Side-chain substitutions in a nanobody against a bacterial DUF4160 protein

The surface this nanobody covers on its target, a bacterial DUF4160 domain-containing protein, is built from a helical stretch, a short piece of strand and loop residues from near both ends of the chain. It mixes charged side chains with exposed hydrophobic ones. Every structure and outcome here is predicted, and none rests on a measurement.

The target sequence, which may be one domain of the protein, is: MPKISEFFGIRIFMYWNDHNPPHFHAEYNDLKALISIQDGVVIEGMLPNRQLKLVLAWCEIHKSELMENWLIAEQHGEIHKIKPLQ

The starting nanobody is: QVQLVESGGGMVQPGGSLRLSCAASGFTFSDAFMSWVRRAPGKGPEWVSSISEKSGEKLYADSVKGRFTISRDNAKNTLYLQMNSLKPEDTALYYCAKLTISHGDGTFDWGQGTQVTVSS

Here is the predicted structure of the unmutated complex.
């Protein structure tokens, strides 16, 4: 499971052969959430409110790079690291 | 209508300082999570700093920590970025951004940006 970014204790992952819609996984402590890349919404799970704000900000800033990684992952290619907030 | 208007950019020599301002209107500023984002020539956007609604938490990218200070004046509906010890790599268009979350759905509003150029 490739980690594509990490910031403020939040870890971001993207899987190969994952189902639509395009999304990534965010983890903070024991909590996990799936975030829709294009809509900027939580699909499944939850994060604390402050961490969710940071993840959604990061998602909007890097939306093009996240969509590129999704397309690469559909082809089992090498997913790129994305610049963290930090 | 949400409006964010950045100002205070300009040309400065390395080691110099600038103070950016963002005048906000069309929403309750004191309830908003506010950020600065920059875009250098030929590069994608880079998060710079964020500040909580009541200034209780300020967060910085590692590249600016110790040199930049984010602040807000909720009475004046204004967000600030004090930039000290500026470097050529700080050259970018600086945007004020507002994030609103409703039921896990985030929305962003952006200003037009203010240009900061650091060169000898």
């Amino acid at each position: 499971m490739p980690k594509i970014s990490e910031f403020f204790g939040i870890r971001i992952f993207m899987y190969w052969n994952d189902h639509n819609p395009p999304h990534f996984h965010a983890e903070y402590n024991d909590l996990k959430a799936l975030i829709s890349i294009q809509d900027g919404v939580v699909i499944e799970g939850m994060l604390p409110n402050r961490q969710l704000k940071l993840v959604l900000a990061w998602c909007e800033i890097h939306k093009s790079e996240l969509m590129e990684n999704w397309l690469i992952a559909e082809q089992h290619g090498e997913i790129h690291k994305i610049k963290p907030l930090q | 209508q949400v409006q964010l208007v950045e100002s205070g950019g300009g040309m400065v020599q390395p080691g110099g300082s600038l103070r950016l301002s963002c005048a906000a209107s069309g929403f309750t500023f004191s309830d908003a999570f506010m950020s600065w984002v920059r875009r250098a020539p030929g590069k994608g956007p880079e998060w710079v700093s964020s500040i909580s609604e009541k200034s209780g938490e300020k967060l910085y990218a590692d590249s600016v920590k110790g040199r930049f200070t984010i602040s807000r004046d909720n009475a004046k509906n204004t967000l600030y970025l004090q930039m000290n010890s500026l470097k050529p790599e700080d050259t970018a268009l600086y945007y004020c951004a507002k994030l609103t979350i409703s039921h896990g759905d985030g929305t962003f509003d952006w200003g037009q940006g203010t240009q900061v150029t650091v060169s000898s």

Each mutant is made from the best design so far, called the parent, and compared with it. Substitutions are always in the binder, whose three binding loops are CDR1, CDR2 and CDR3.

With Gly104His in place in CDR3, the target is predicted to be engaged worse than by the parent. Neither the starting design nor this mutant has a reliable placement on the target, so contacts cannot explain the difference. Gly104 stays.

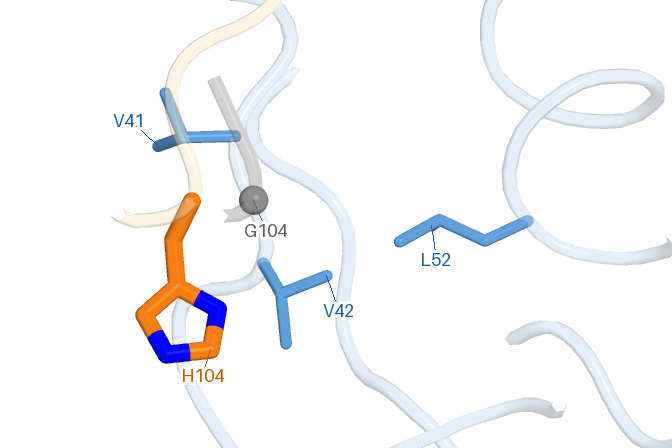
Gly104His is shown with the old residue in gray, the new side chain in orange and target residues Val41, Val42 and Leu52 in blue. Dashes in these pictures mark polar contacts in a single prediction; the text counts only contacts that most of the models share.

With Phe33Tyr in CDR1, the binder is expected to bind less avidly. The substitution adds a polar hydroxyl to the aromatic ring, but the complex is too uncertain to say what that group meets. Phe33 is kept.

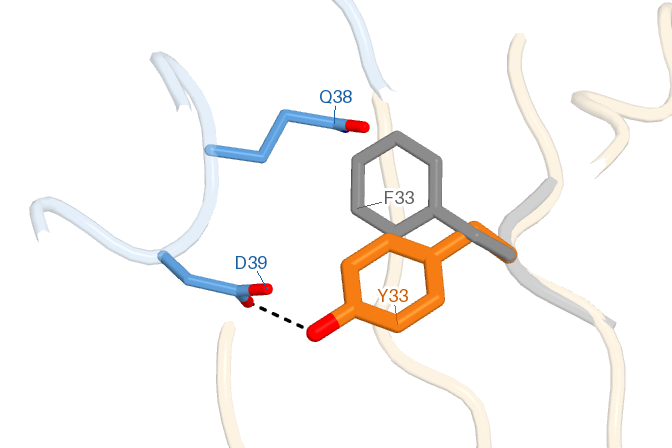
Phe33Tyr is shown with target Gln38 and Asp39, the old binder laid onto the new pose.

The predicted affinity of the CDR3 mutant Ile101Trp is lower than the parent's. A branched aliphatic side chain gives way to a much larger ring system, and the binding mode remains unresolved, leaving the cause open. Ile101 is retained.

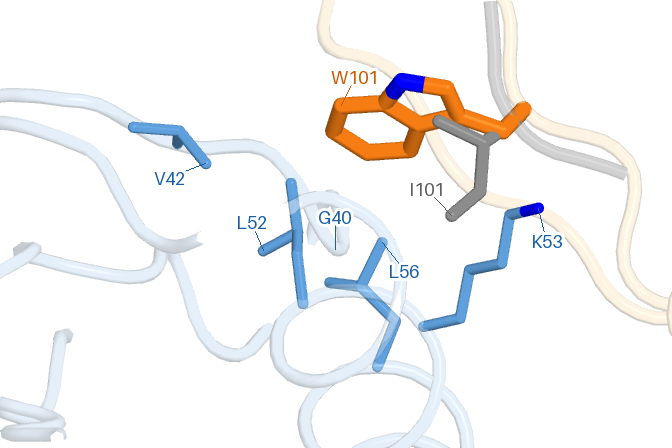
Ile101Trp appears with target Gly40, Val42, Leu52, Lys53 and Leu56.

In the presence of Leu99Phe, also in CDR3, modelled binding appears diminished. Phenylalanine is hydrophobic like leucine but larger and more rigid. There are no dependable contacts to interpret, and the starting design remains the parent.

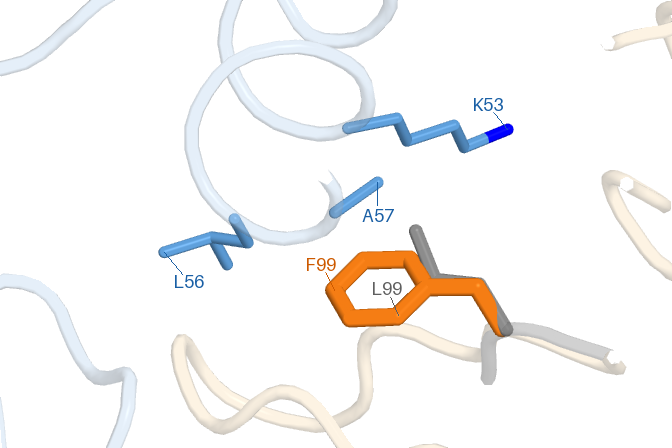
Leu99Phe is drawn with target Lys53, Leu56 and Ala57.

Against the parent, Ser52Glu in CDR2 wins on predicted binding by a wide margin. Whereas the serine version could not be placed with confidence, the mutant has a well-defined position, with Glu52 forming a salt bridge to Lys53 on the target's helical stretch. Pairing a carboxylate with this positive side chain plausibly anchors the binder. The mutant becomes the parent.

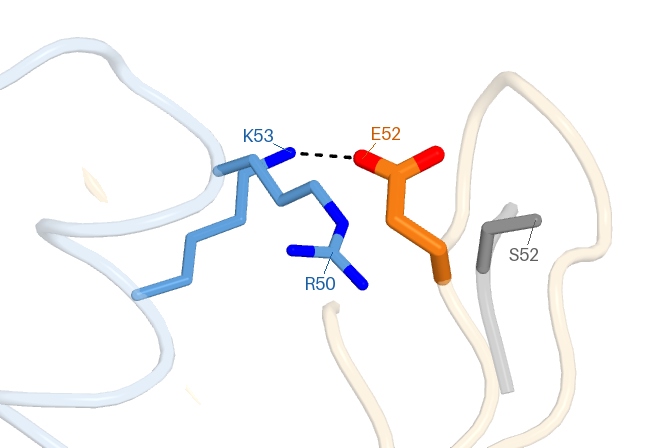
Ser52Glu is shown beside target Arg50 and Lys53.

With Glu57Asp in place in CDR2, the target is predicted to be engaged about as well as by the parent. The shorter acid keeps the salt bridge to target Arg50, and binder Glu52 now pairs with that arginine too. Either acid seems to serve at position 57, and the added pairing brings no evident benefit. The parent keeps Glu57.

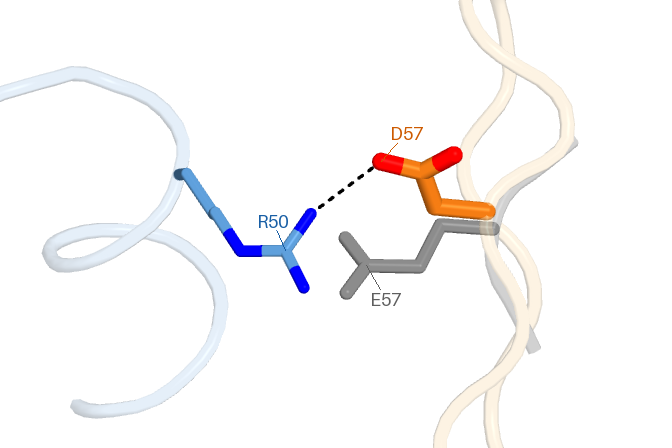
Glu57Asp is shown with target Arg50.

With Gly106Asn in CDR3, the binder is expected to bind much as before. Glycine only grazes target Gly40 and Leu56, while asparagine makes a hydrogen bond to the backbone of Gly40. Meanwhile binder Asp105 loses its contact with target Val41, so gain and loss may cancel. The substitution is not carried forward.

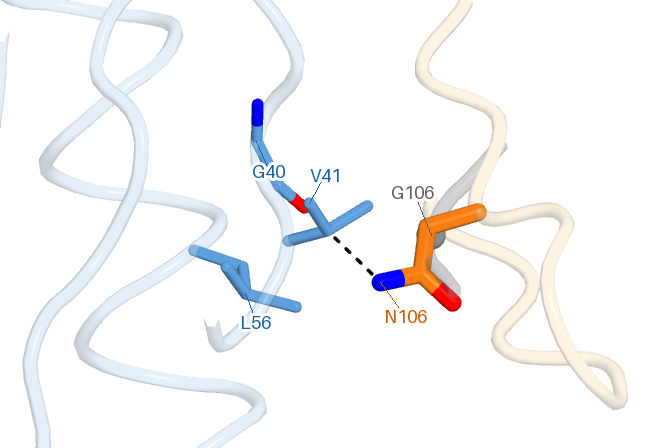
Gly106Asn appears with target Gly40, Val41 and Leu56.

The computed affinity of the CDR3 mutant Phe108Leu is lower than the parent's. The phenyl ring lies against target Ala57 and Glu60, whereas leucine reaches only Glu60, and binder Ile101 also comes away from target Leu52. A broad ring probably covers this helical surface better than a smaller side chain can, and Phe108 stays.

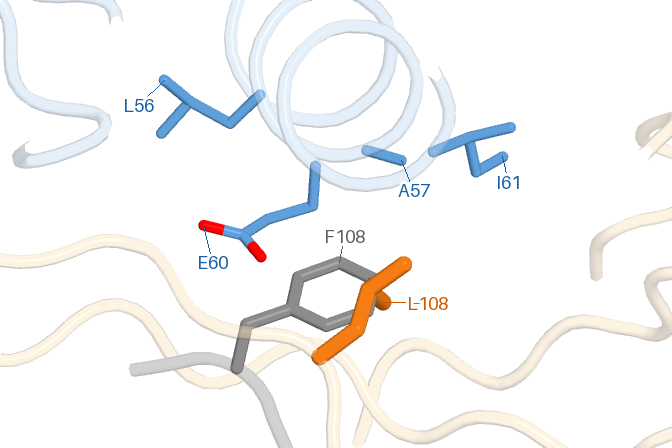
Phe108Leu is drawn with target Leu56, Ala57, Glu60 and Ile61.

In the presence of Gly104Tyr, predicted binding appears essentially unaffected. Glycine brushes target Val41, Val42 and Leu52. Tyrosine rests on Val42 and Leu52, and its backbone hydrogen-bonds to that of Val42. There is apparently room for a ring here, but the closer contact yields no advantage, and the parent keeps glycine.

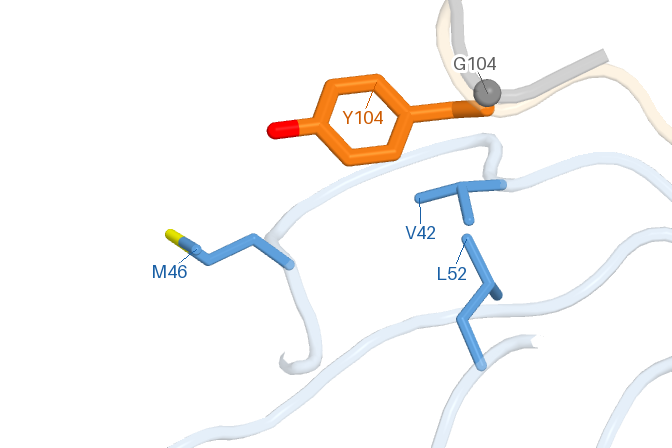
Gly104Tyr is shown with target Val42, Met46 and Leu52.

Against the parent, Phe33Glu loses heavily on predicted binding. The parent's ring lies against target Lys53, and the mutant can no longer be placed reliably. An acid near a lysine may look attractive, but lysine also has a long hydrocarbon stem that suits a nonpolar partner. Since tyrosine also fared worse, this position seems to prefer a purely hydrophobic ring. Phe33 remains.

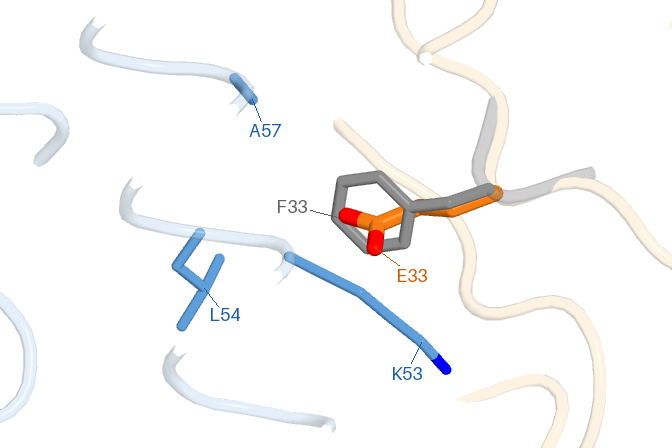
Phe33Glu is laid onto the earlier design's pose, with target Lys53, Leu54 and Ala57.

With Leu59Thr in place in CDR2, the target is engaged less well in the prediction. Leucine touches both Phe8, in a target loop, and Leu54, on the helical stretch. The shorter, more polar threonine keeps only Phe8. Binder Phe108 gains contact with target Leu56, but this apparently does not repay the lost hydrophobic packing. Leu59 is kept.

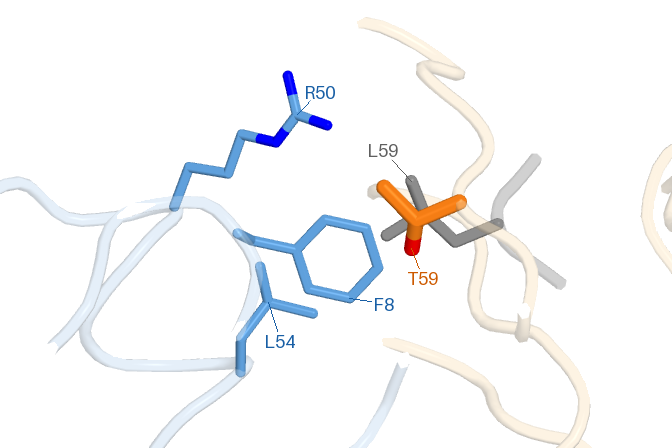
Leu59Thr appears with target Phe8, Arg50 and Leu54.

With Leu99Glu, the binder is expected to bind about as avidly as before. Glutamate lies against target Lys53 as leucine does, without forming a salt bridge, and binder Phe108 picks up target Leu56. Its methylene groups may be standing in for leucine's nonpolar surface. The parent is unchanged.

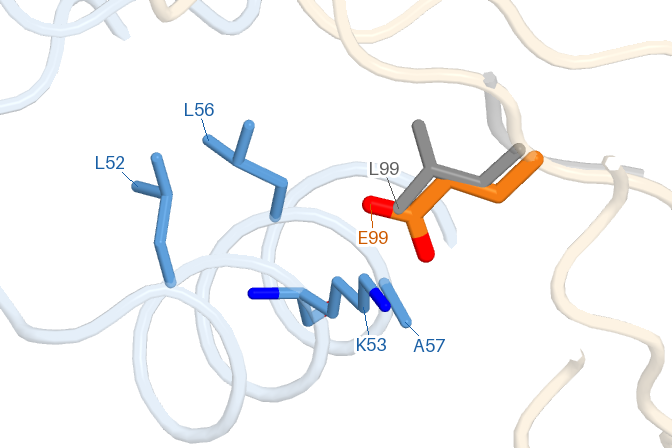
Leu99Glu is drawn with target Leu52, Lys53, Leu56 and Ala57.

The modelled affinity of the Gly106Leu mutant falls below the parent's. Leucine settles against target Leu56, which glycine only skims, but binder Ile101 loses target Leu52 and Leu56, and binder Asp105 loses target Val41. As asparagine was tolerated, the likely trouble is a hydrophobic side chain displacing its neighbours in the loop. Gly106 stays.

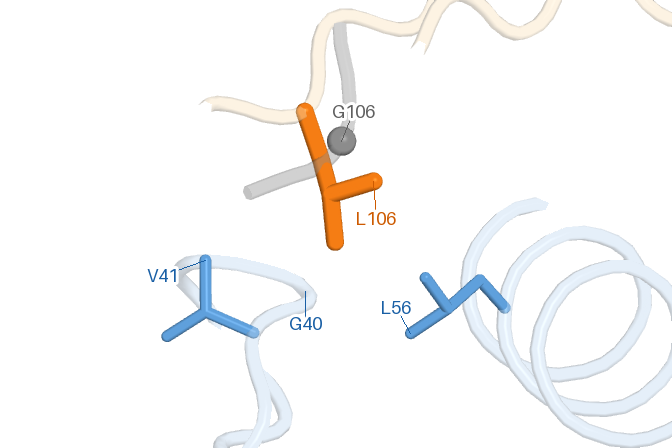
Gly106Leu is shown with target Gly40, Val41 and Leu56.

In the presence of Asp105Lys in CDR3, predicted binding appears enhanced. Both side chains rest on Val41 of the target strand, and binder Phe108 gains contact with target Leu56, although that also happened in mutants that did not improve. Reversing the charge may ease repulsion from nearby target Asp39, but no new salt bridge appears to support this inference. The mutant becomes the parent, carrying Ser52Glu+Asp105Lys.

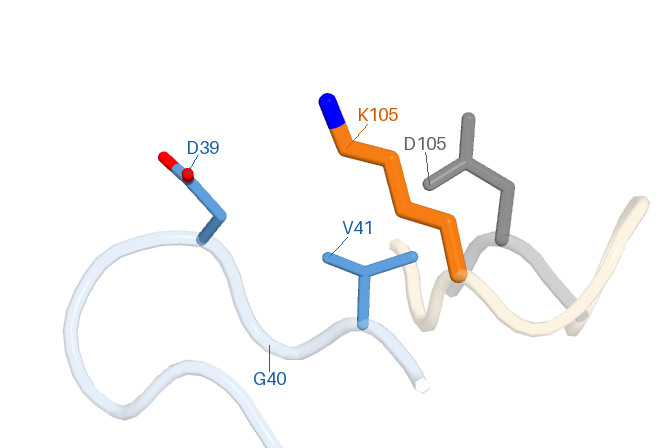
Asp105Lys appears with target Asp39, Gly40 and Val41.

Against this parent, Leu99Phe loses by a large margin on computed binding. The ring extends leucine's contact with target Lys53 to Leu56 and Ala57, and binder Glu46 now meets target Lys83. However, binder Phe108 loses target Leu56, and a backbone hydrogen bond that this parent makes between Gly104 and target Val42 disappears. The added bulk probably pushes CDR3 out of place, consistent with its poor showing in the starting design. It is set aside again.

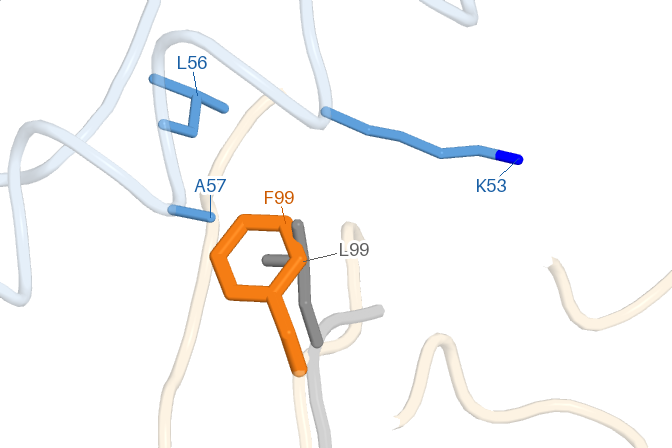
Leu99Phe is shown beside target Lys53, Leu56 and Ala57.

With Leu99Lys in place, the target is predicted to be engaged far worse than by the parent. Leucine sits against target Lys53, while the mutant has no trustworthy binding mode. Glutamate was tolerated here, so repulsion between the lysines is a likelier cause than polarity alone. Leu99 is retained.

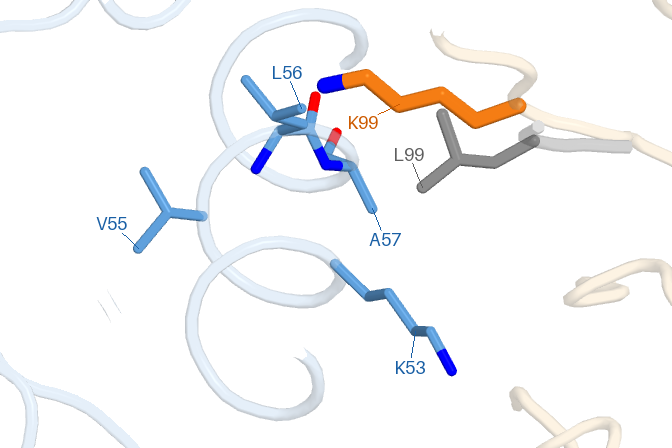
Leu99Lys is laid onto the earlier design's pose, with target Lys53, Val55, Leu56 and Ala57.

With Glu52Asp, the binder is expected to bind more avidly. Aspartate preserves the salt bridge to target Lys53, and Trp47 in the binder's framework gains contact with target Gln86. The shorter acid may hold the charge pair with less flexibility, or let the framework sit closer. The substitution is carried forward.

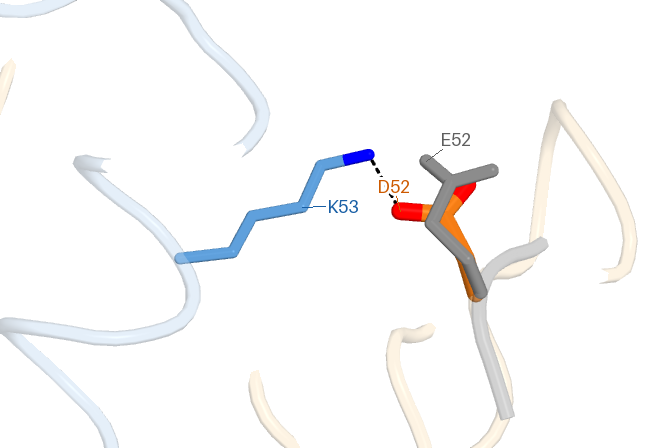
Glu52Asp is shown with target Lys53.

The best design overall is Ser52Asp+Asp105Lys relative to the start. It has a confidently modelled interface and is predicted to bind far better than the starting nanobody.

Its sequence is: QVQLVESGGGMVQPGGSLRLSCAASGFTFSDAFMSWVRRAPGKGPEWVSSIDEKSGEKLYADSVKGRFTISRDNAKNTLYLQMNSLKPEDTALYYCAKLTISHGKGTFDWGQGTQVTVSS

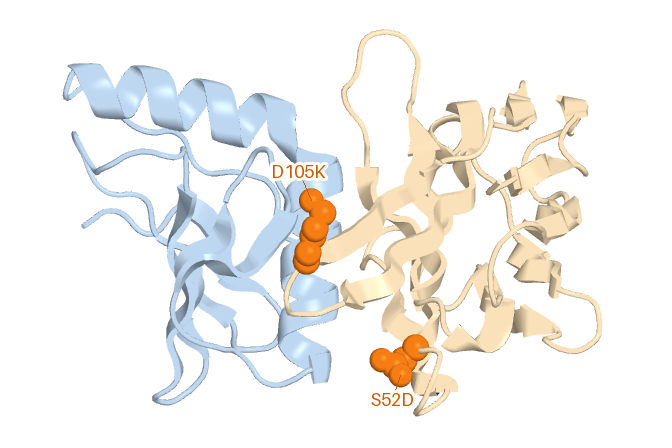
The whole final complex is shown with the target in pale blue, the binder in pale orange and the side chains from Ser52Asp+Asp105Lys as orange spheres.

The predictions favor a binder that surrounds target Lys53 with both negative charge and nonpolar surface. Binder Asp52 and Glu53 form salt bridges to it, while Phe33, Leu99 and Ile101 lie against it. An acid at position 52 gives the largest gain, with aspartate preferred, and either acid at position 57 can pair with target Arg50. Position 33 does best with phenylalanine, and position 99 accepts leucine or glutamate.

Around that centre, the predictions favor well-fitted hydrophobic side chains: binder Leu59 across target Phe8 and Leu54, and binder Phe108 over target Ala57 and Glu60. Along the strand, binder Gly104 and Gly106 make backbone hydrogen bonds to target Val42 and Gly40, with lysine preferred over aspartate between them. The framework also contributes, though no mutant tests it. Its Val37, Pro45 and Trp47 cover target Ile61, its Glu46 pairs with target Lys83, and its Trp110 hydrogen-bonds to target Glu60.

In the binder, the predictions argue against added polarity at position 33, smaller side chains at 59 or 108, a positive charge at 99, and bulkier hydrophobic residues at 99, 101 or 106. At 99 and 106 in particular, a larger side chain can touch more of the target while costing the rest of CDR3 its fit.